# Side-chain changes in a minibinder against a fimbrial protein

A tryptophan on a β-strand, flanked by a leucine and a histidine, is the most distinctive residue of this site on a type 1 fimbrial protein from Pseudomonas. Nearby lie several arginines, a loop rich in serine and threonine, and a short helix carrying a glutamate. The structures here, and every judgment of whether a change helps, harms or preserves binding, are computed rather than measured.

Target sequence: MLIRTLPFLLAIATSLAINTAQAATNGSLNFTGQVNAGTCDLVAGDVNRTVTLPTVKIPDFESSSQAGAIDFEMSAECETDIRNVIFLFTGTPSTASPTLFSNTGTSDGTALWLRGRAPISSATIPANGTEAERSRTIATSNKKAVIPLRASYHKTGVPITAGTFASTMTVSITYN

Starting minibinder: MPDLEKYTDKEYDKLLDKFEDLEAATLYLKFMVLKEQGDPKWREYRKKFIEQIYKLMLAEEEKKEKEQNQ

Computed backbone of the complex, before any changes:
């Protein structure tokens, strides 16, 4: 096995980097700083919000799959540079009907149906949905973003029994 | 029966408000989200939504006929 060494052409190009020390009659004045984007916060009443559904009776579900609808809203207050607030709803899906949010009360057979309402779409906010499916983008107006919501009891397919109803979820905001 | 294929999104939202049906409202959600994402599966969910609305319209008509025949 012959190792062929290539002849190196020694072209000595000595690049003389001429470093001229320049006597300065002028200099640089540099400024640094930080400009941050504004923020939003949920209004104080919405940070730990309780929404009480109307009382319903088992026979109310004989003619409808849902009952006891209540309209409510949640609000974010924003600094003036914020144009949109994204509301994200996160909670436990009902085992029997995973689109619905779980009931942790003593009643069986119903779960929470959460949706938007006019002026936004009345499409479902599905407990088992993706982040995009559980999110709603609300444009700010007068430094506020208000999400109009509707909640109701909905049948799960499990026989309904009398008892308490409770459902807990997290509302998170992002904004831009 | 109306041609639901020709409805606008506003007209679909009015149908959601009218029927208050969990399946229709969930199918409509999936249609909207997939369409916004540019995922062609939105056409499948729009079709399923329309089929569910036709089912609800037929059930409404059957209920009216029963009430008239009492």

The binder's first helix meets the target loop at S121 and S122, while its second runs from the target's W113, past T124, to E133. Each mutant is made from the running best and compared with it. All changes are in the binder.

## Mutant 1: K30D

K30, in the second helix, forms a salt bridge with the target's E133. As long as K30D is included, the binder is predicted to underperform the running best by a wide margin.

Aspartate puts a negative charge beside the glutamate, probably turning attraction into repulsion. The binder's V33 also loses contact with target A132. Lysine stays.

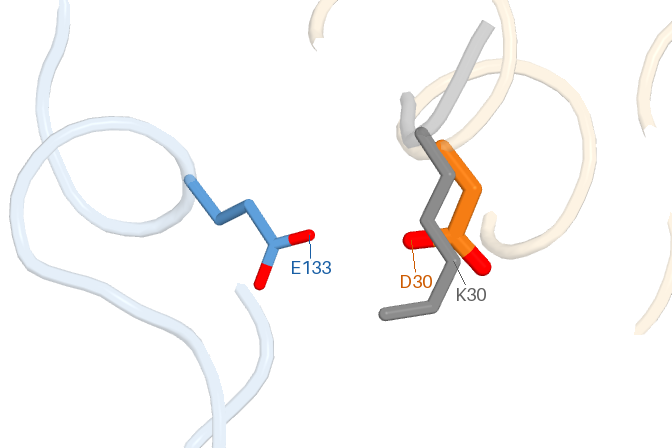
K30D beside target E133, with the old side chain in gray, the new in orange and target residues in blue. Throughout, dashed lines are the polar contacts of just the one model drawn; the description keeps to bonds found in a majority of the models.

## Mutant 2: E20L, L29I and M32F

E20, in the loop between the first two helices, hydrogen-bonds to target Q66 and pairs with R115. In the second helix, L29 packs against target A123, P126 and E133, and M32 against S121. Set against the running best, this variant is a much weaker binder in the prediction.

I29 keeps the leucine's contacts and adds target R136, but L20 only grazes the surface and F32 finds no stable partner. The lost salt bridge is a plausible cost, though the changes cannot be separated. None is kept.

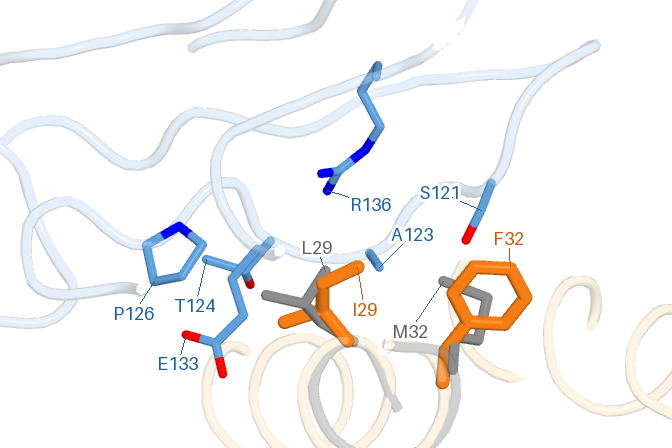
L29I and M32F with target S121, A123, P126, E133 and R136.

## Mutant 3: D13E, R46K and N69Q

D13, in the first helix, rests on target S121 and hydrogen-bonds to it. R46 and N69, in the third helix, make no lasting target contact. In simulations of the complex, the variant is predicted to bind more favorably than the running best.

E13 keeps its hold on S121 and also hydrogen-bonds to the backbone of target S122, while K46 and Q69 stay out of contact. The binder's E20 gains a salt bridge with target R150, although A25 and V33 lose some packing. The new polar contacts may explain the gain, but no single change can claim it. All three are carried forward.

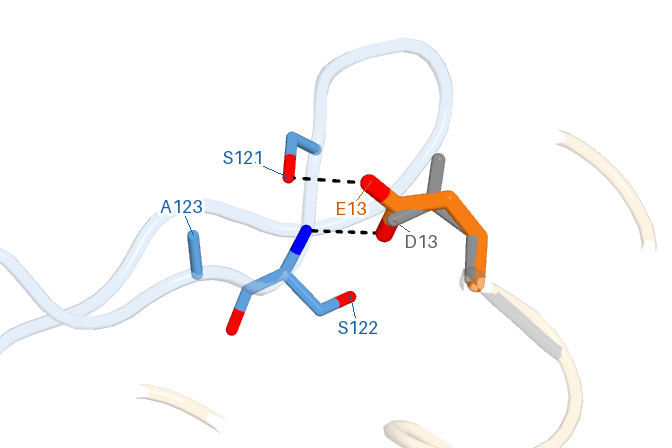
D13E beside target S121, S122 and A123.

## Mutant 4: L16I, T26S and M32Y

L16, in the first helix, lies against target S122. T26, in the second, packs against target T99 and hydrogen-bonds to T124 through side chain and backbone. M32 now has no stable partner. Against the running best, the variant loses on predicted affinity.

I16 still touches S122 and Y32 makes no lasting contact. S26 hydrogen-bonds to T124 but loses the backbone bond and the T99 packing. This mutant alone cannot show which change is responsible, and all are dropped.

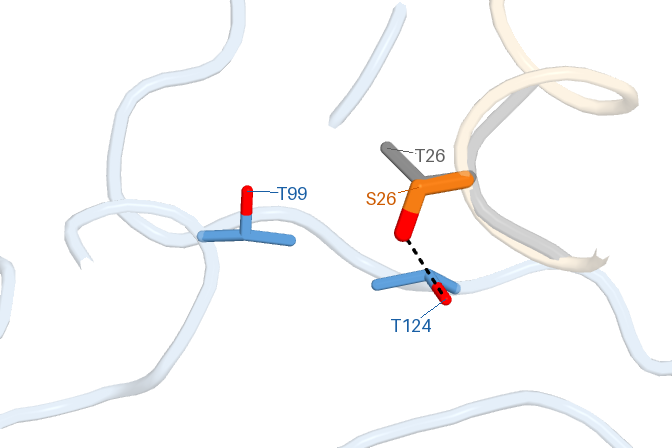
T26S, one of this mutant's changes, with target T99 and T124.

## Mutant 5: T26S

Here the threonine touching target T99 and T124 is replaced alone. The variant has been scored against the running best, and its predicted binding is judged equivalent.

Serine loses the T99 contact but keeps the side-chain and backbone bonds to T124, so the methyl group appears dispensable. The previous loss therefore probably involves L16I, M32Y or the combination. T26 remains.

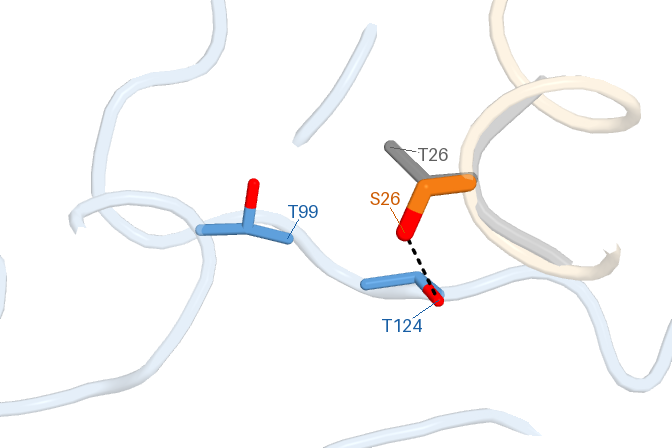
T26S alone, with target T99 and T124.

## Mutant 6: L16R, D21Y and L29R

L16 contacts target S122, the loop residue D21 brushes target W113, and L29 lies against target A123, P126 and E133. For binding to the target, these changes are predicted to be strongly unfavorable.

The model cannot place this binder reliably, so its contacts are unknown. Long, charged arginines may be hard to accommodate where leucines lay against the target, but the tyrosine could also contribute. The changes are discarded.

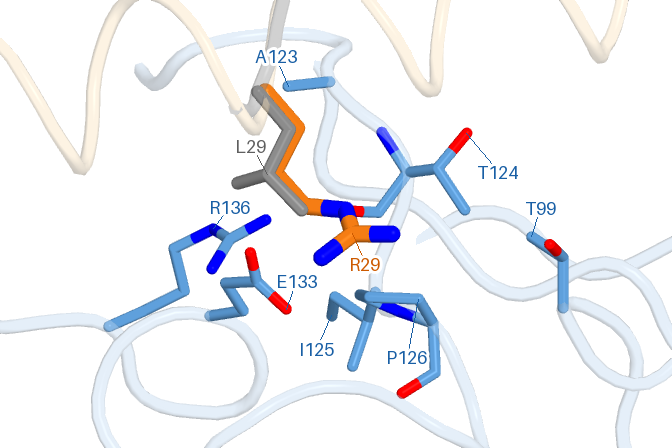
L29R, with the variant laid onto the earlier design's pose, near target A123, P126, E133 and R136.

## Mutant 7: E13P, M32L and Q37A

E13 hydrogen-bonds to target S121 and S122. In the second helix, M32 lacks a stable contact and Q37 grazes target A132. With these changes included, the binder is expected to fall far behind the running best.

P13 and A37 make no lasting contact, L32 only brushes S121, and the binder's V33 regains target A132. Proline lacks a backbone NH and may distort the first helix, although its effect is not isolated. Nothing is kept.

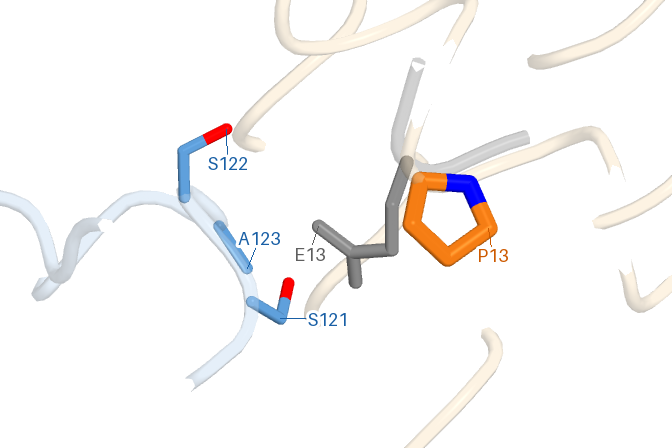
E13P beside target S121, S122 and A123.

## Mutant 8: L16G, D21S and A25L

L16 rests on target S122 and D21 skims target W113. A25, early in the second helix, shares a backbone hydrogen bond with target T124. Set against the running best, the variant is modelled as a far weaker binder.

L25 keeps that bond and adds packing against target W113, S122 and A123, while S21 still skims W113. However, G16 loses contact, and E13 loses its bond to S122. Glycine may loosen the first helix, or the larger leucine may displace it. The running best stands.

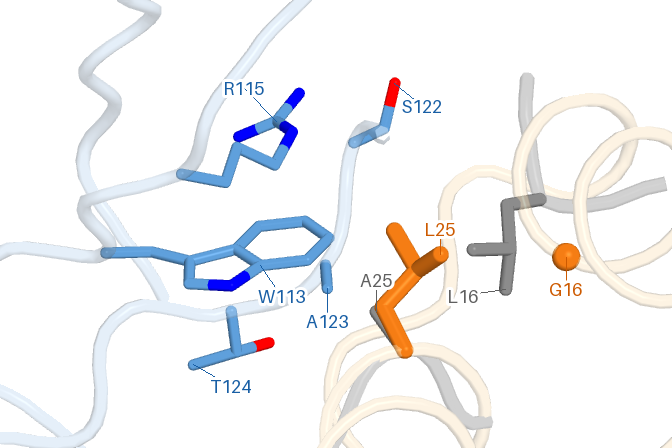
A25L and L16G with target W113, R115, S122, A123 and T124.

## Mutant 9: L16W

The leucine against target S122 alone becomes tryptophan. In simulations, the variant is predicted to bind much less favorably than the running best.

No reliable arrangement of the complex emerges. The indole ring may be too large for the space beside the target loop. L16 stays.

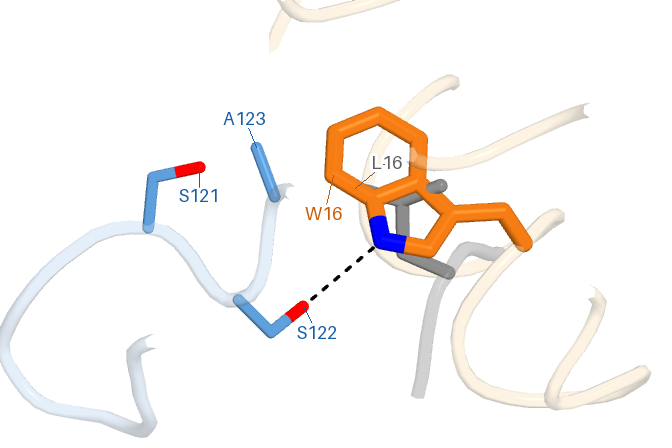
L16W with target S121, S122 and A123.

## Mutant 10: T26P

T26 touches target T99 and bonds to T124 through side chain and backbone. Against the running best, T26P loses heavily on computed affinity.

The binder's placement becomes uncertain. Proline has neither the hydroxyl nor the backbone NH that serine preserves, so it probably cannot pair with T124 in the same way, and it may strain the helix. It is not kept.

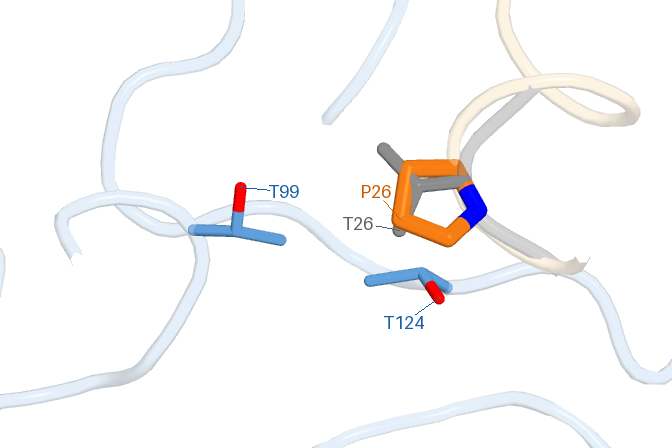
T26P, with the variant laid onto the earlier design's pose, beside target T99 and T124.

## Mutant 11: L29N

L29 packs against target A123, P126 and E133. Scored against the running best, the L29N variant is predicted to bind better.

Asparagine still touches A123 and hydrogen-bonds to target R136 and the backbones of T124 and E133. The binder's A25 and V33 also recover packing on target A123 and A132. An amide both donates and accepts hydrogen bonds, so it likely satisfies polar groups that leucine merely covers. L29N joins the running best.

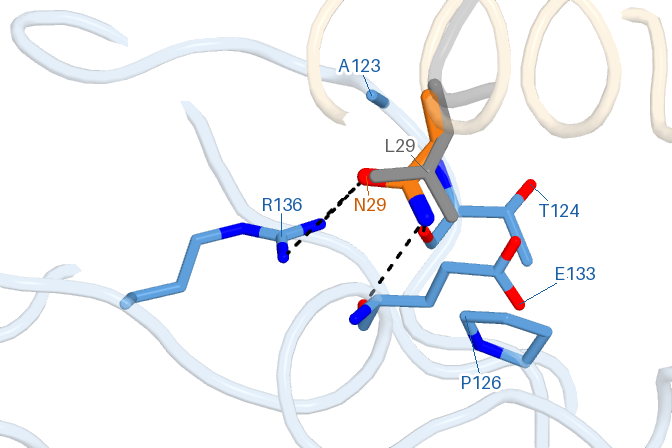
L29N among target A123, T124, P126, E133 and R136.

## Mutant 12: E13D, E20I and L22K

E13 bonds to target S121 and S122, and E20 to target Q66, R115 and R150. L22, at the start of the second helix, packs against target L100, W113 and H154. The predicted effect on binding is unfavorable.

D13 loses the S122 bond, and I20 trades its polar contacts for packing on Q66 and W113. K22 keeps the leucine's partners and hydrogen-bonds to target T99. Lost salt bridges and a charge on a hydrophobic patch are both plausible costs. The changes are dropped.

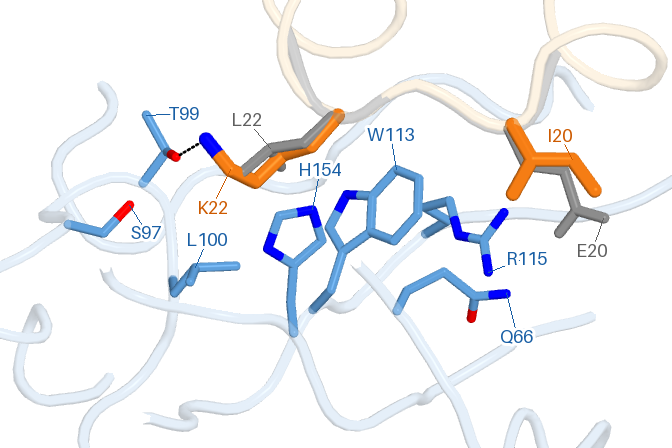
L22K and E20I with target Q66, T99, L100, W113, R115 and H154.

## Mutant 13: A25S

A25 touches target A123 and pairs backbone to backbone with T124. With A25S included, the binder is expected to track the running best closely.

Serine hydrogen-bonds to the side chain and backbone of T124. However, the binder's T26 loses its backbone bond to T124, E20 loses target R150, and L16 shifts from target S122 to A123. Gains and losses appear to cancel, and alanine stays.

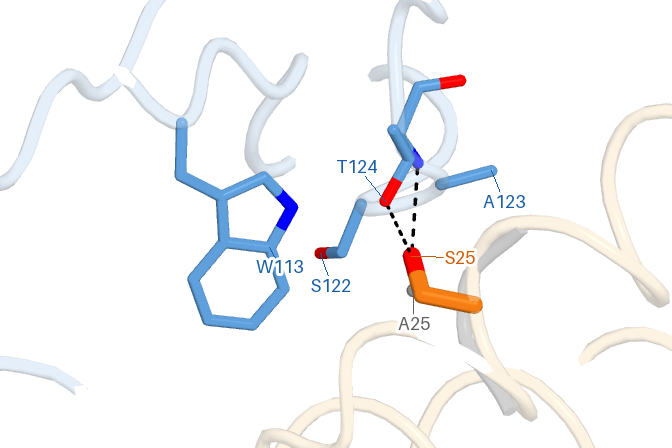
A25S with target W113, S122, A123 and T124.

## Mutant 14: K10E, L22P and A25Q

K10, in the first helix, has no lasting target contact. L22 lies on the patch around target W113, and A25 against target A123 and T124. Set against the running best, the variant is predicted to be a much weaker binder.

The model finds no dependable binding position. Proline may disrupt the packing on W113, and glutamine may crowd the target loop, but neither is tested alone. All three are discarded.

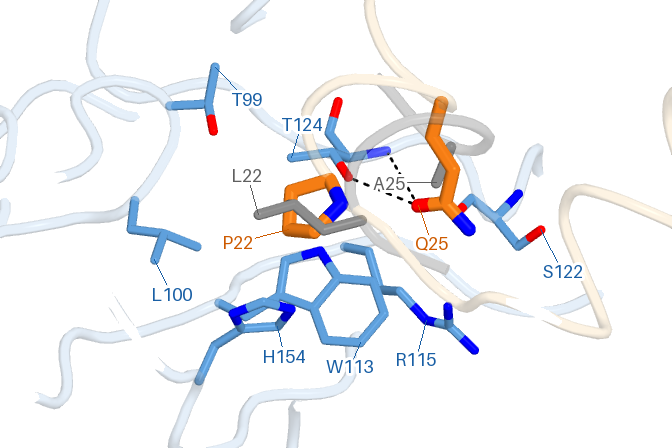
L22P and A25Q with target L100, W113, T124 and H154.

## Mutant 15: N29Q

N29 touches target A123 and hydrogen-bonds to R136 and the backbones of T124 and E133. In simulations, the N29Q variant is predicted to bind about as favorably as the running best.

Glutamine loses the T124 bond but keeps the others and packs against A123 and E133. The amide group seems to matter more than its exact reach. N29 is retained.

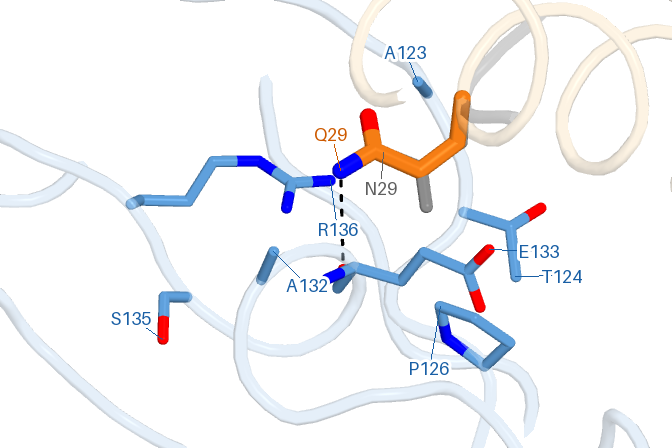
N29Q among target A123, T124, E133 and R136.

## Mutant 16: E13G, E20R and L22F

E13 engages target S121 and S122, E20 engages target Q66, R115 and R150, and L22 covers target L100, W113 and H154. Against the running best, the variant loses on modelled affinity.

G13 makes no lasting contact, and R20 brings a positive charge near R150. F22 extends the packing to target T99 and T124, while the binder's T26 loses T99 and N29 gains packing on T124. Repulsion is a likely cost, and the phenylalanine's own effect remains unknown. None is carried forward.

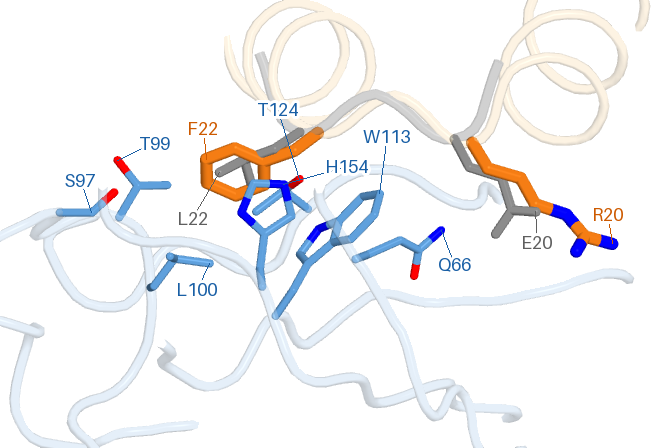
L22F and E20R with target Q66, T99, L100, W113, T124 and H154.

## Mutant 17: E13H

E13 rests on target S121 and hydrogen-bonds to it and to S122. Scored against the running best, E13H has equivalent predicted binding.

Histidine keeps only the S121 packing, and the binder's L16 loses S122. The glutamate's hydrogen bonds thus appear replaceable, which cautions against crediting D13E for the gain in mutant 3. E13 stays.

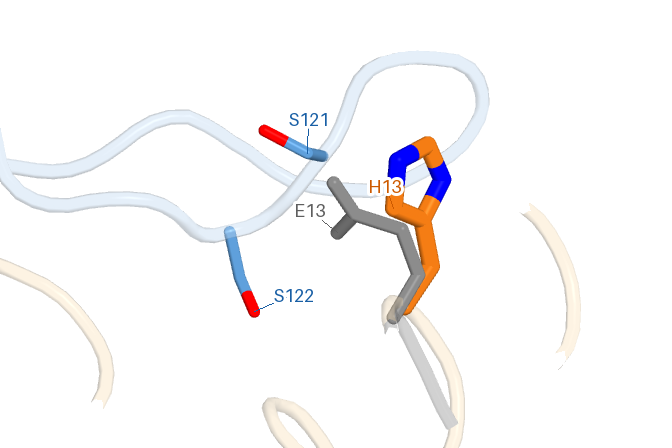
E13H beside target S121 and S122.

## Mutant 18: L22R, T26A and Y28G

L22 covers the patch around target W113, T26 contacts target T99 and T124, and Y28, also in the second helix, brushes target S121 and A123. The computed effect on binding is strongly unfavorable.

The binder cannot be positioned with confidence. A charge on the hydrophobic patch, a missing hydroxyl and a helix-weakening glycine could each contribute. The changes are dropped.

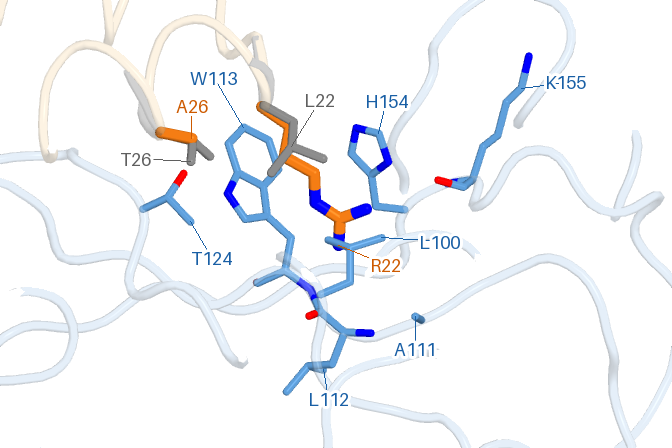
L22R and T26A, with the variant laid onto the earlier design's pose, near target L100, W113, T124 and H154.

## The resulting design

The overall best is mutant 11, carrying D13E, L29N, R46K and N69Q. It is predicted to bind far better than the starting design, and its interface is modelled with confidence.

Final sequence: MPDLEKYTDKEYEKLLDKFEDLEAATLYNKFMVLKEQGDPKWREYKKKFIEQIYKLMLAEEEKKEKEQQQ

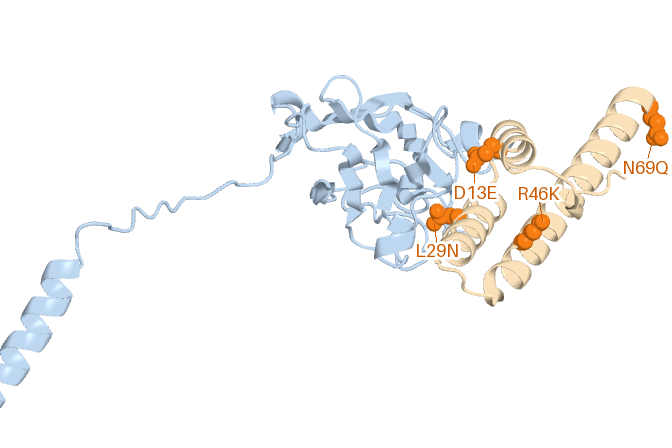
The final complex, with the target pale blue, the binder pale orange and side chains that differ from the start as orange spheres.

## What the target asks of a binder

The predictions favor hydrogen bonding along the binder's second helix. Position 29 does best with an amide, asparagine or glutamine, that reaches target R136 and the nearby backbone. Beside target T124, position 25 accepts alanine or serine, and position 26 threonine or serine. K30 and V33 cover the target helix at E133, and an aspartate at position 30 should be avoided.

Toward the tryptophan, the predictions favor L22 on target L100, W113 and H154, and E20 facing R115 and R150, although these positions were changed only in combinations. In the first helix, L16 and D17 meet target S122, and position 13 takes glutamate or histidine against S121. Tryptophan at position 16 and proline at 26 each bring a large predicted loss on their own, and every mutant that introduces a proline or glycine into these helices fares worse.